# A minibinder for an Actinomyces peptidase inhibitor family I36 protein

A tryptophan in a surface loop marks the binding site on this target, a peptidase inhibitor family I36 protein from Actinomyces. Around it lie a leucine, a proline, tyrosines and charged residues, faced by a helical minibinder of 64 residues. Every verdict on binding here comes from a calculation on a modelled complex, so neither structures nor outcomes are measured.

Target sequence: MTRRSWGRVAVLAALPLTLMGMTGTAHAAQGDCGSGYTCMWEQNYDQEGGGISFQRYIPDLSLWDLTNGHGANDTISSVKNRGSYEGTCLFPDAYAGGYGIHLARGYSFSNLAVSTNLNDAISSAYVDGFASC

Starting binder: NKALDRQREKLQEIIDEFLETGDEEKARQLLEDKYGRQYGNMKPAAKKIYLEYLAKFEKAVAQQ

Folding the sequences together gives this model.
């Protein structure tokens, strides 16, 4: 007998259209990060650009595009943690590979190039409890 | 393409774990957390692979 959750494709279809992570804005400053999300953008602070957000993890950014259609891997220049977990680990390699850096809940890297060595190098990101750094 | 090959490998791992343990709910959560939650912004080739493996998973579930 098939399980109800996958048999409800309509719920999954609605997620691509209505999930807050899907609605990350390409037209607004990095202040538009939904509560419960870690948000990442291709541009520094108050600059327009593509973004991507997640609640738990993004295991390989090379599989995704930003909201503006640009590739997500090795493009992220700013990050904001509005998540529900203590922190988010940002990694230089896919699937939590390499030495990551930690961004505490409520904090941001407004310009990764001035505060980290991971500007344009992030390939995966995981909130606390799903990976450690 | 290494990233797509690795995507296939990771998706197959989820299916293989389901076939070994019978834990359908865990497998659905892993599929959603790793890929499905962010499906809309996946690259076209990655979407195709995800849908192929989702269909493979549903077939495996139906045959339990």
């Amino acid at each position: 007998m098939t399980r109800r959750s996958w048999g409800r494709v309509a719920v999954l279809a609605a997620l691509p259209l209505t999930l807050m992570g899907m609605t990350g804005t390409a037209h607004a400053a990095q202040g538009d990060c939904g509560s419960g999300y870690t948000c990442m953008w291709e541009q520094n602070y108050d600059q327009e650009g593509g973004g991507i957000s997640f609640q738990r993890y993004i295991p390989d950014l090379s599989l995704w595009d930003l909201t503006n259609g640009h590739g997500a891997n090795d493009t992220i220049s700013s990050v904001k943690n509005r998540g529900s977990y203590e922190g988010t680990c940002l990694f230089p390699d896919a699937y939590a590979g390499g030495y990551g850096i930690h961004l505490a809940r409520g904090y941001s890297f407004s310009n990764l190039a001035v505060s980290t060595n991971l500007n344009d190098a992030i390939s995966s990101a995981y909130v606390d409890g799903f990976a450690s750094c | 393409n290494k990233a797509l090959d690795r995507q296939r490998e990771k998706l197959q791992e989820i299916i293989d774990e389901f076939l070994e343990t019978g834990d359908e709910e865990k497998a659905r959560q892993l599929l959603e957390d790793k890929y499905g939650r962010q499906y809309g912004n996946m690259k076209p080739a990655a979407k195709k692979i995800y849908l192929e493996y989702l269909a493979k998973f549903e077939k495996a579930v139906a045959q339990q």

In the starting model, binder residues Y35, Q38, M42 and K43 gather around that tryptophan, W64, while Q7, K43 and A46 meet the target's neighboring L63. The binder's R6 and K10 lie against target Y95, and its D33 pairs with target R56. Each round mutates the baseline, the best design so far, and is compared with it.

## Round 1: R28->K

The mutation R28->K is predicted to be tolerated. Neither side chain makes lasting contact with the target from this position in binder helix 2, and the exchange preserves a long, positively charged residue. The starting design remains the baseline.

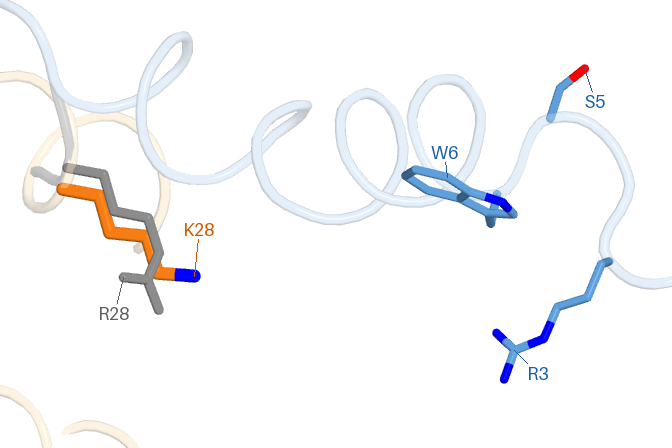
R28->K, with the old side chain in gray, the new one in orange and target residues R3, S5 and W6 in blue. Throughout, dashed lines are the polar contacts of just the one model drawn; some don't hold up in repeat predictions, and the text doesn't count them.

## Round 2: F57->P

With F57->P, predicted affinity falls sharply. Binder F57, in helix 3, has no stable contact with the target, yet the variant cannot be placed reliably. Proline lacks the backbone hydrogen-bond donor that a helix needs, so the likely damage is to the binder's own fold. F57 stays.

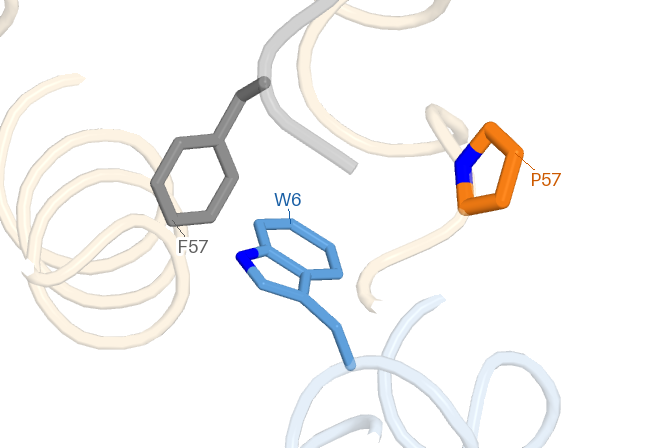
Binder mutation F57->P, shown with target W6.

## Round 3: A46->K

The calculation strongly disfavors A46->K. The small alanine in binder helix 3 rests against target L63, whereas the lysine variant finds no convincing binding position. A long, charged side chain probably cannot fit where a methyl group meets leucine. The mutation is dropped.

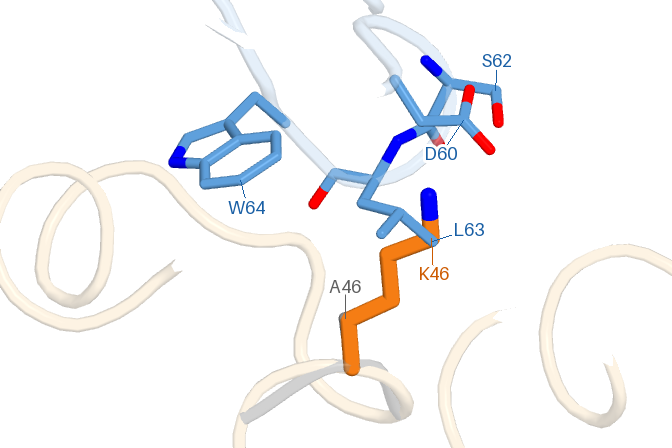
A46->K beside target D60, S62, L63 and W64.

## Round 4: R28->N

R28->N is predicted to be severely damaging. The binder shifts on the target, but neither residue holds a contact that would explain the loss. Since lysine is tolerated here, asparagine's lower helix propensity or its lack of positive charge may be responsible. The baseline keeps R28.

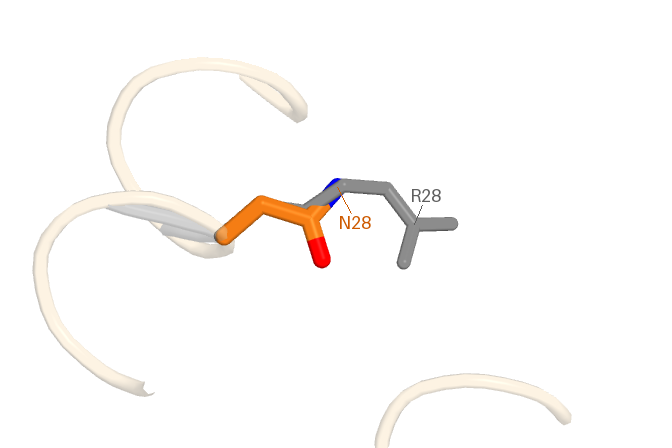
R28->N, with no target residue near enough to be drawn.

## Round 5: Q7->M

Predicted affinity rises with Q7->M. Both side chains reach from binder helix 1 to target L63. Methionine replaces a polar amide with a flexible, nonpolar group, which plausibly suits a leucine side chain that offers no hydrogen bonds. M7 enters the baseline.

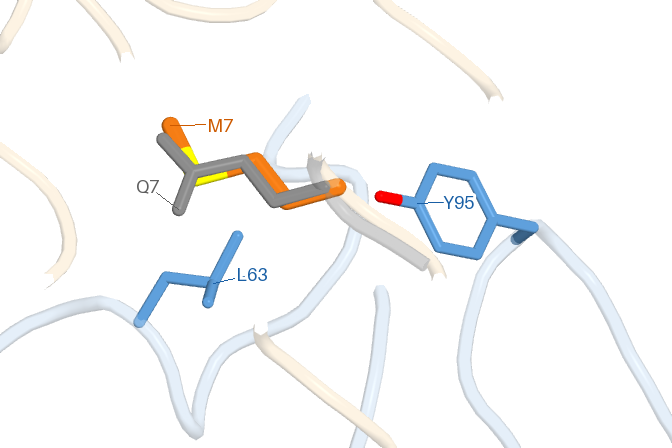
Q7->M with target L63 and Y95.

## Round 6: A3->T/K43->E

The modelled interface deteriorates greatly with A3->T/K43->E, and no dependable placement emerges. In the baseline, A3 in binder helix 1 only grazes target D60, S62 and L63. K43, in a binder loop, lies across target S62, L63 and W64, shares a backbone hydrogen bond with L63 and forms a salt bridge with D65. Glutamate would turn that attraction into repulsion, a likely cause, although the paired mutations cannot be separated. Neither is kept.

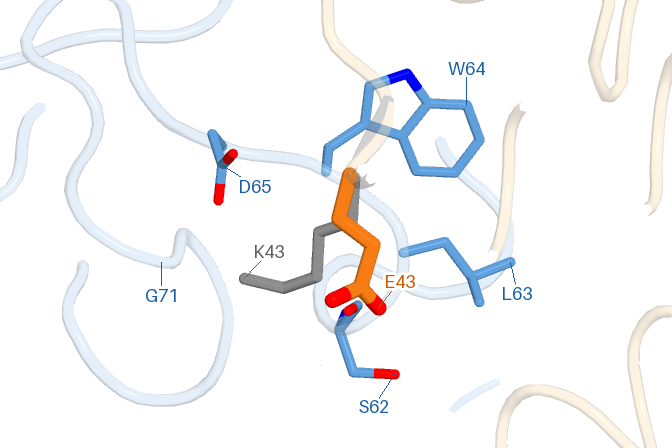
K43->E among target S62, L63, W64, D65 and G71.

## Round 7: R37->Y

R37->Y is disfavored by the calculation. In binder helix 2, R37 sits near the like charge of target R56. Tyrosine removes that opposition and settles against target F54, but the binder also moves. The local contacts look attractive and do not explain the decline. R37 is retained.

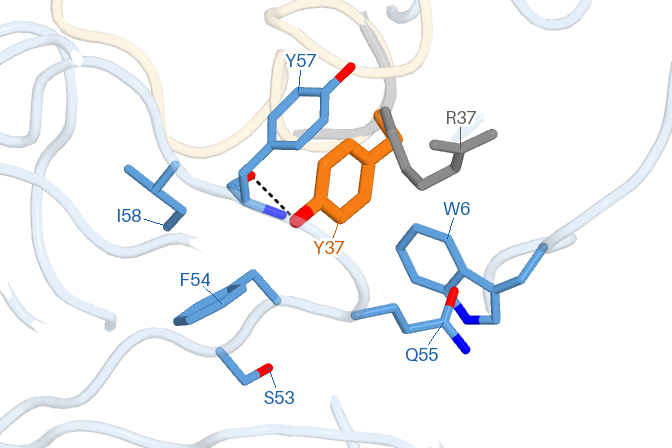
R37->Y with target S53, F54, Q55, Y57 and I58.

## Round 8: K43->R

Predicted affinity falls with K43->R. Arginine in the binder loop preserves the salt bridge to target D65, the backbone bond to L63 and the packing against L63 and W64, but loses contact with S62. Positive charge alone seems insufficient, and lysine's slimmer tip may fit better. K43 stays.

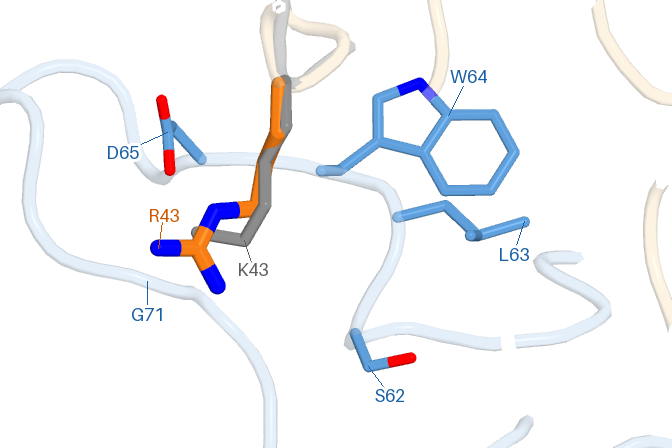
K43->R among target S62, L63, W64, D65 and G71.

## Round 9: K10->R

K10->R is predicted to be damaging. Lysine and arginine both lean on target Y95 from binder helix 1, and both carry a positive charge that can suit an aromatic ring. The contacts leave the preference for lysine unexplained. The baseline is unchanged.

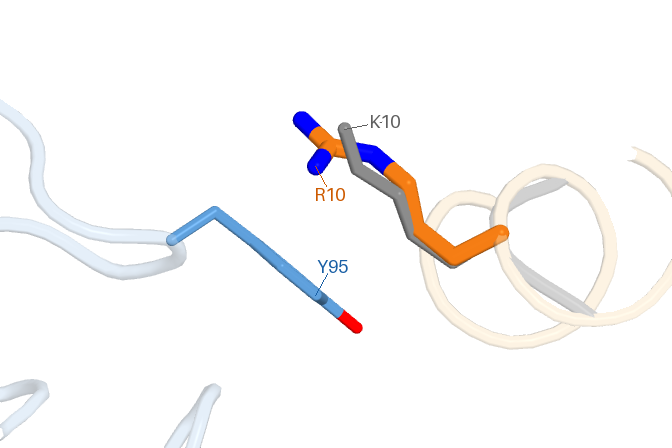
K10->R beside target Y95.

## Round 10: Q29->E/N41->L

The modelled interface improves with Q29->E/N41->L. Both positions lie in binder helix 2. Where Q29 only brushes target R56, E29 forms a salt bridge with it, and binder R37 no longer sits close to that arginine. L41 keeps the backbone hydrogen bond that N41 makes with target D65 and adds packing against I52 and T67. Charge pairing and nonpolar contact may both help, but neither mutation is tested alone. Both are carried forward.

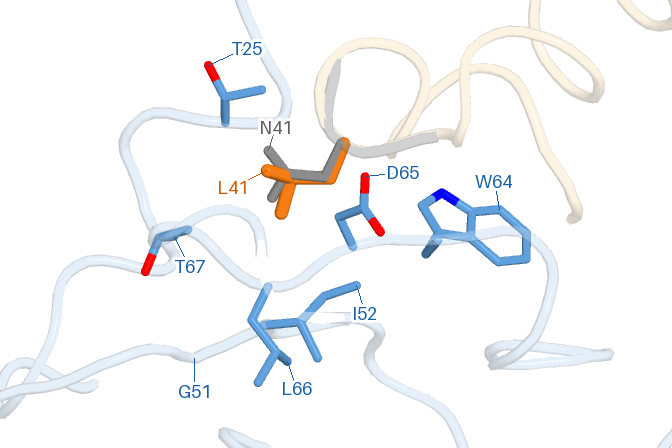
N41->L with target G51, I52, W64, D65, L66 and T67.

## Round 11: Y35->I

Y35->I brings a steep fall in predicted affinity. In the current baseline, this tyrosine in binder helix 2 lies against target P59 and W64. Isoleucine scarcely reaches W64, the binder shifts, and its E29 loses the salt bridge to target R56. A shorter, branched side chain probably cannot replace the broad ring in this arrangement. Y35 is kept.

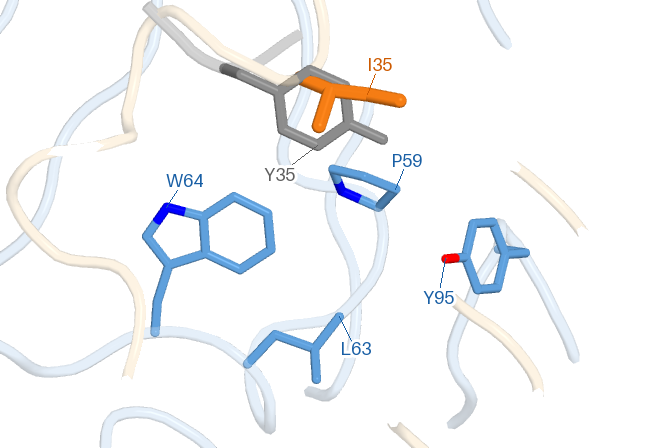
Y35->I with target P59, L63, W64 and Y95.

## Round 12: Y35->H/G36->D

The pair Y35->H/G36->D leaves predicted affinity about level. In binder helix 2, H35 gives up the tyrosine's packing against target P59 and W64. D36 lightly touches target S53, F54 and Q55, where glycine has no lasting contact.

The binder also repositions. Its E29 trades the salt bridge with target R56 for a backbone hydrogen bond and meets target F130, its L30 gains a backbone hydrogen bond to target Y57, and its D33 stops packing against R56 and Y57. The new contacts may offset the lost ones, so a similar outcome can conceal a different interface. Neither mutation is adopted.

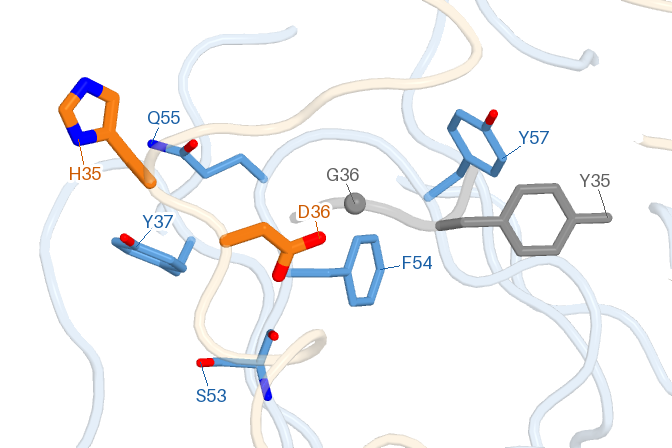
Y35->H/G36->D with target Y37, S53, F54, Q55 and Y57.

## Round 13: K26->E

The calculation is largely indifferent to K26->E. Neither residue steadily engages the target from this part of binder helix 2, which probably explains why a charge reversal matters so little. The baseline retains K26.

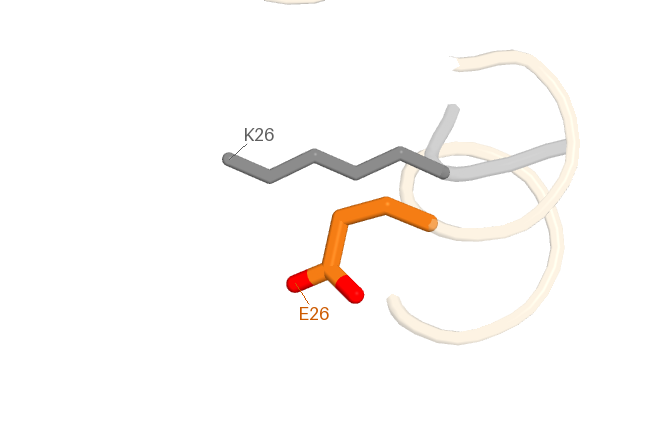
K26->E, with no target residue within drawing distance.

## Round 14: M7->F

M7->F is predicted to be advantageous. Like methionine, phenylalanine in binder helix 1 contacts target L63, and elsewhere binder K34 gains packing against target P59. The larger, more rigid ring may cover the leucine better and subtly adjust the neighboring fit. F7 joins the baseline.

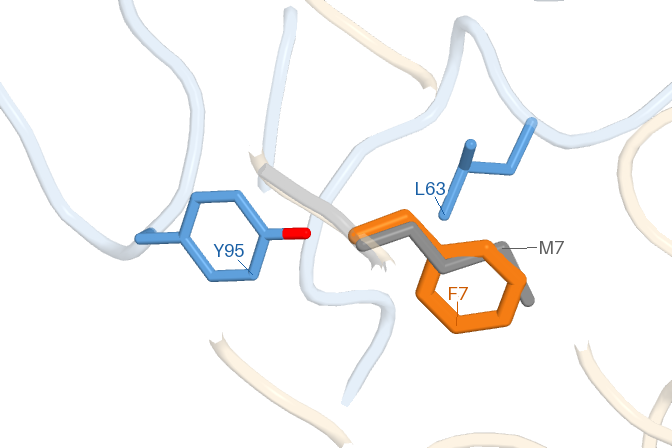
M7->F with target L63 and Y95.

## Round 15: L4->I

With L4->I, the modelled interface holds steady. Either isomer makes only glancing contact with target L63 from binder helix 1, so moving the side chain's branch point appears to matter little. L4 remains.

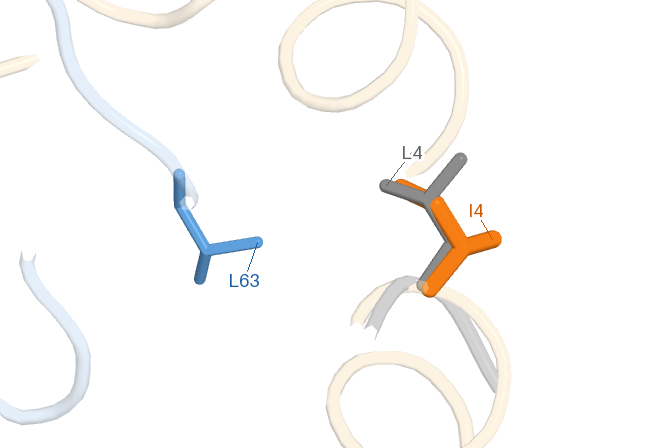
L4->I near target L63.

## Round 16: K34->I

The modelled interface deteriorates with K34->I. Lysine in binder helix 2 spans target Y57 and P59, while isoleucine reaches only Y57. New packing appears elsewhere, with binder E29, L30 and R37 meeting target R56, Y57 and Y37 respectively, but it does not rescue the variant. Lysine's reach may matter more than these additions, and K34 stays.

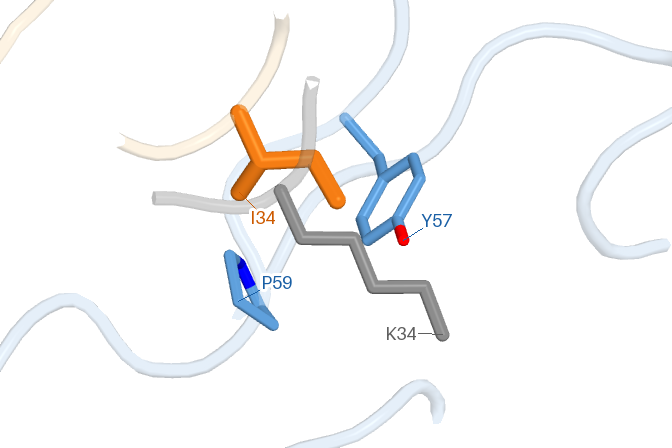
K34->I beside target Y57 and P59.

## Round 17: F7->L/R37->Q

Together, F7->L/R37->Q are predicted to be tolerated. Leucine in binder helix 1 maintains the nonpolar contact with target L63. In helix 2, where R37 only skims target Q55, glutamine packs against it and hydrogen-bonds to its backbone and side chain. Both mutations may be neutral, or a gain from one may cancel a loss from the other. The baseline stands.

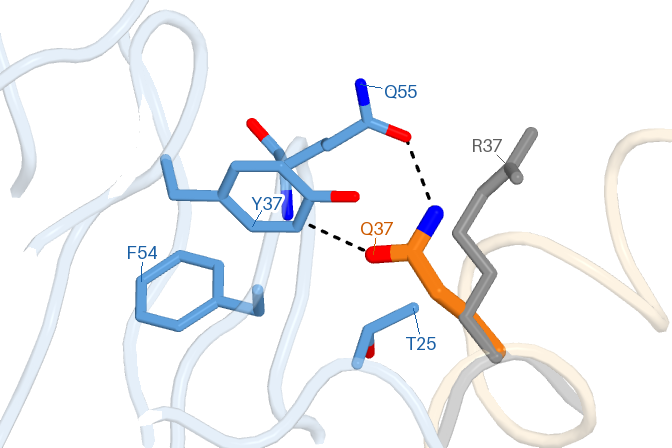
R37->Q with target T25, Y37, F54 and Q55.

## Round 18: R6->I

Predicted affinity hardly changes with R6->I. The binder shifts, but isoleucine in helix 1 rests against target Y95, as arginine does. This suggests that the contact does not depend on a positive charge. The mutation is not carried forward.

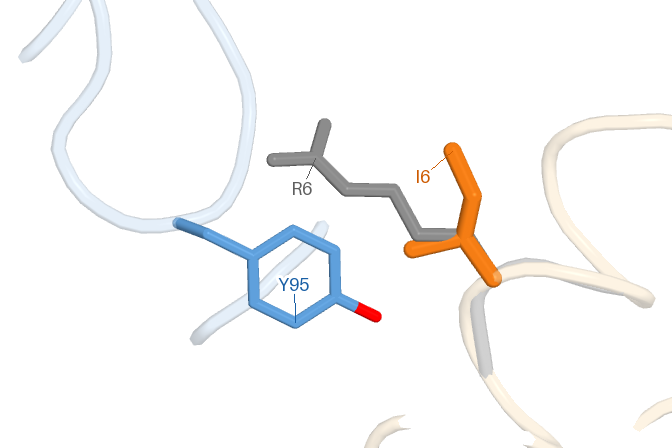
R6->I beside target Y95.

## The resulting design

The best design is the baseline from round 14, which differs from the start by Q7->F/Q29->E/N41->L. Its predicted affinity is far higher than that of the starting binder, and its interface is modelled with confidence.

Final binder: NKALDRFREKLQEIIDEFLETGDEEKARELLEDKYGRQYGLMKPAAKKIYLEYLAKFEKAVAQQ

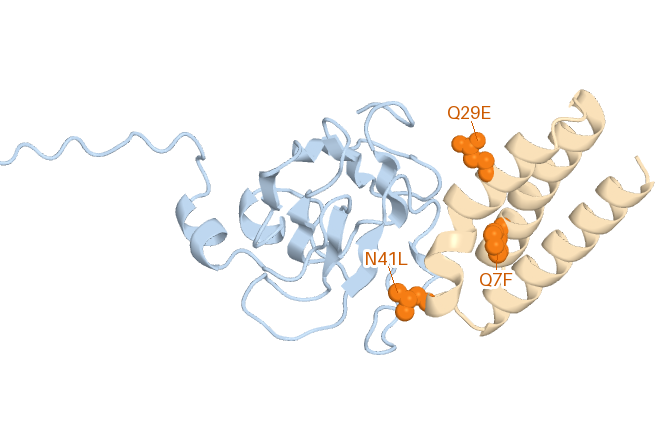
The whole final complex, with the target in pale blue, the binder in pale orange and the side chains that differ from the start as orange spheres.

## What this target wants from a binder

The predictions favor nonpolar cover for target L63 and W64. At binder position 7, methionine is preferred to glutamine and phenylalanine to methionine, while position 46 appears to need a small residue such as alanine. Binder Y35 spans target P59 and W64, with Q38 and M42 also against the tryptophan. Histidine at 35 is tolerated in the company of D36, with a rearranged interface.

Around this center, the favored design uses the backbone of Q38, L41 and K43 to hydrogen-bond to the target stretch from L63 to D65. It sets K43 against target D65, and E29 and D33 against target R56. Binder L41, favored jointly with E29, extends the packing to target I52 and T67. Lysine is preferred to arginine at binder positions 10 and 43, and to isoleucine at 34.

The calculations argue against proline at binder position 57, asparagine at 28, lysine at 46, isoleucine at 35, tyrosine at 37 and, probably, an acidic residue at 43. Binder positions 4, 6 and 26 accept the substitutions tried with little predicted effect.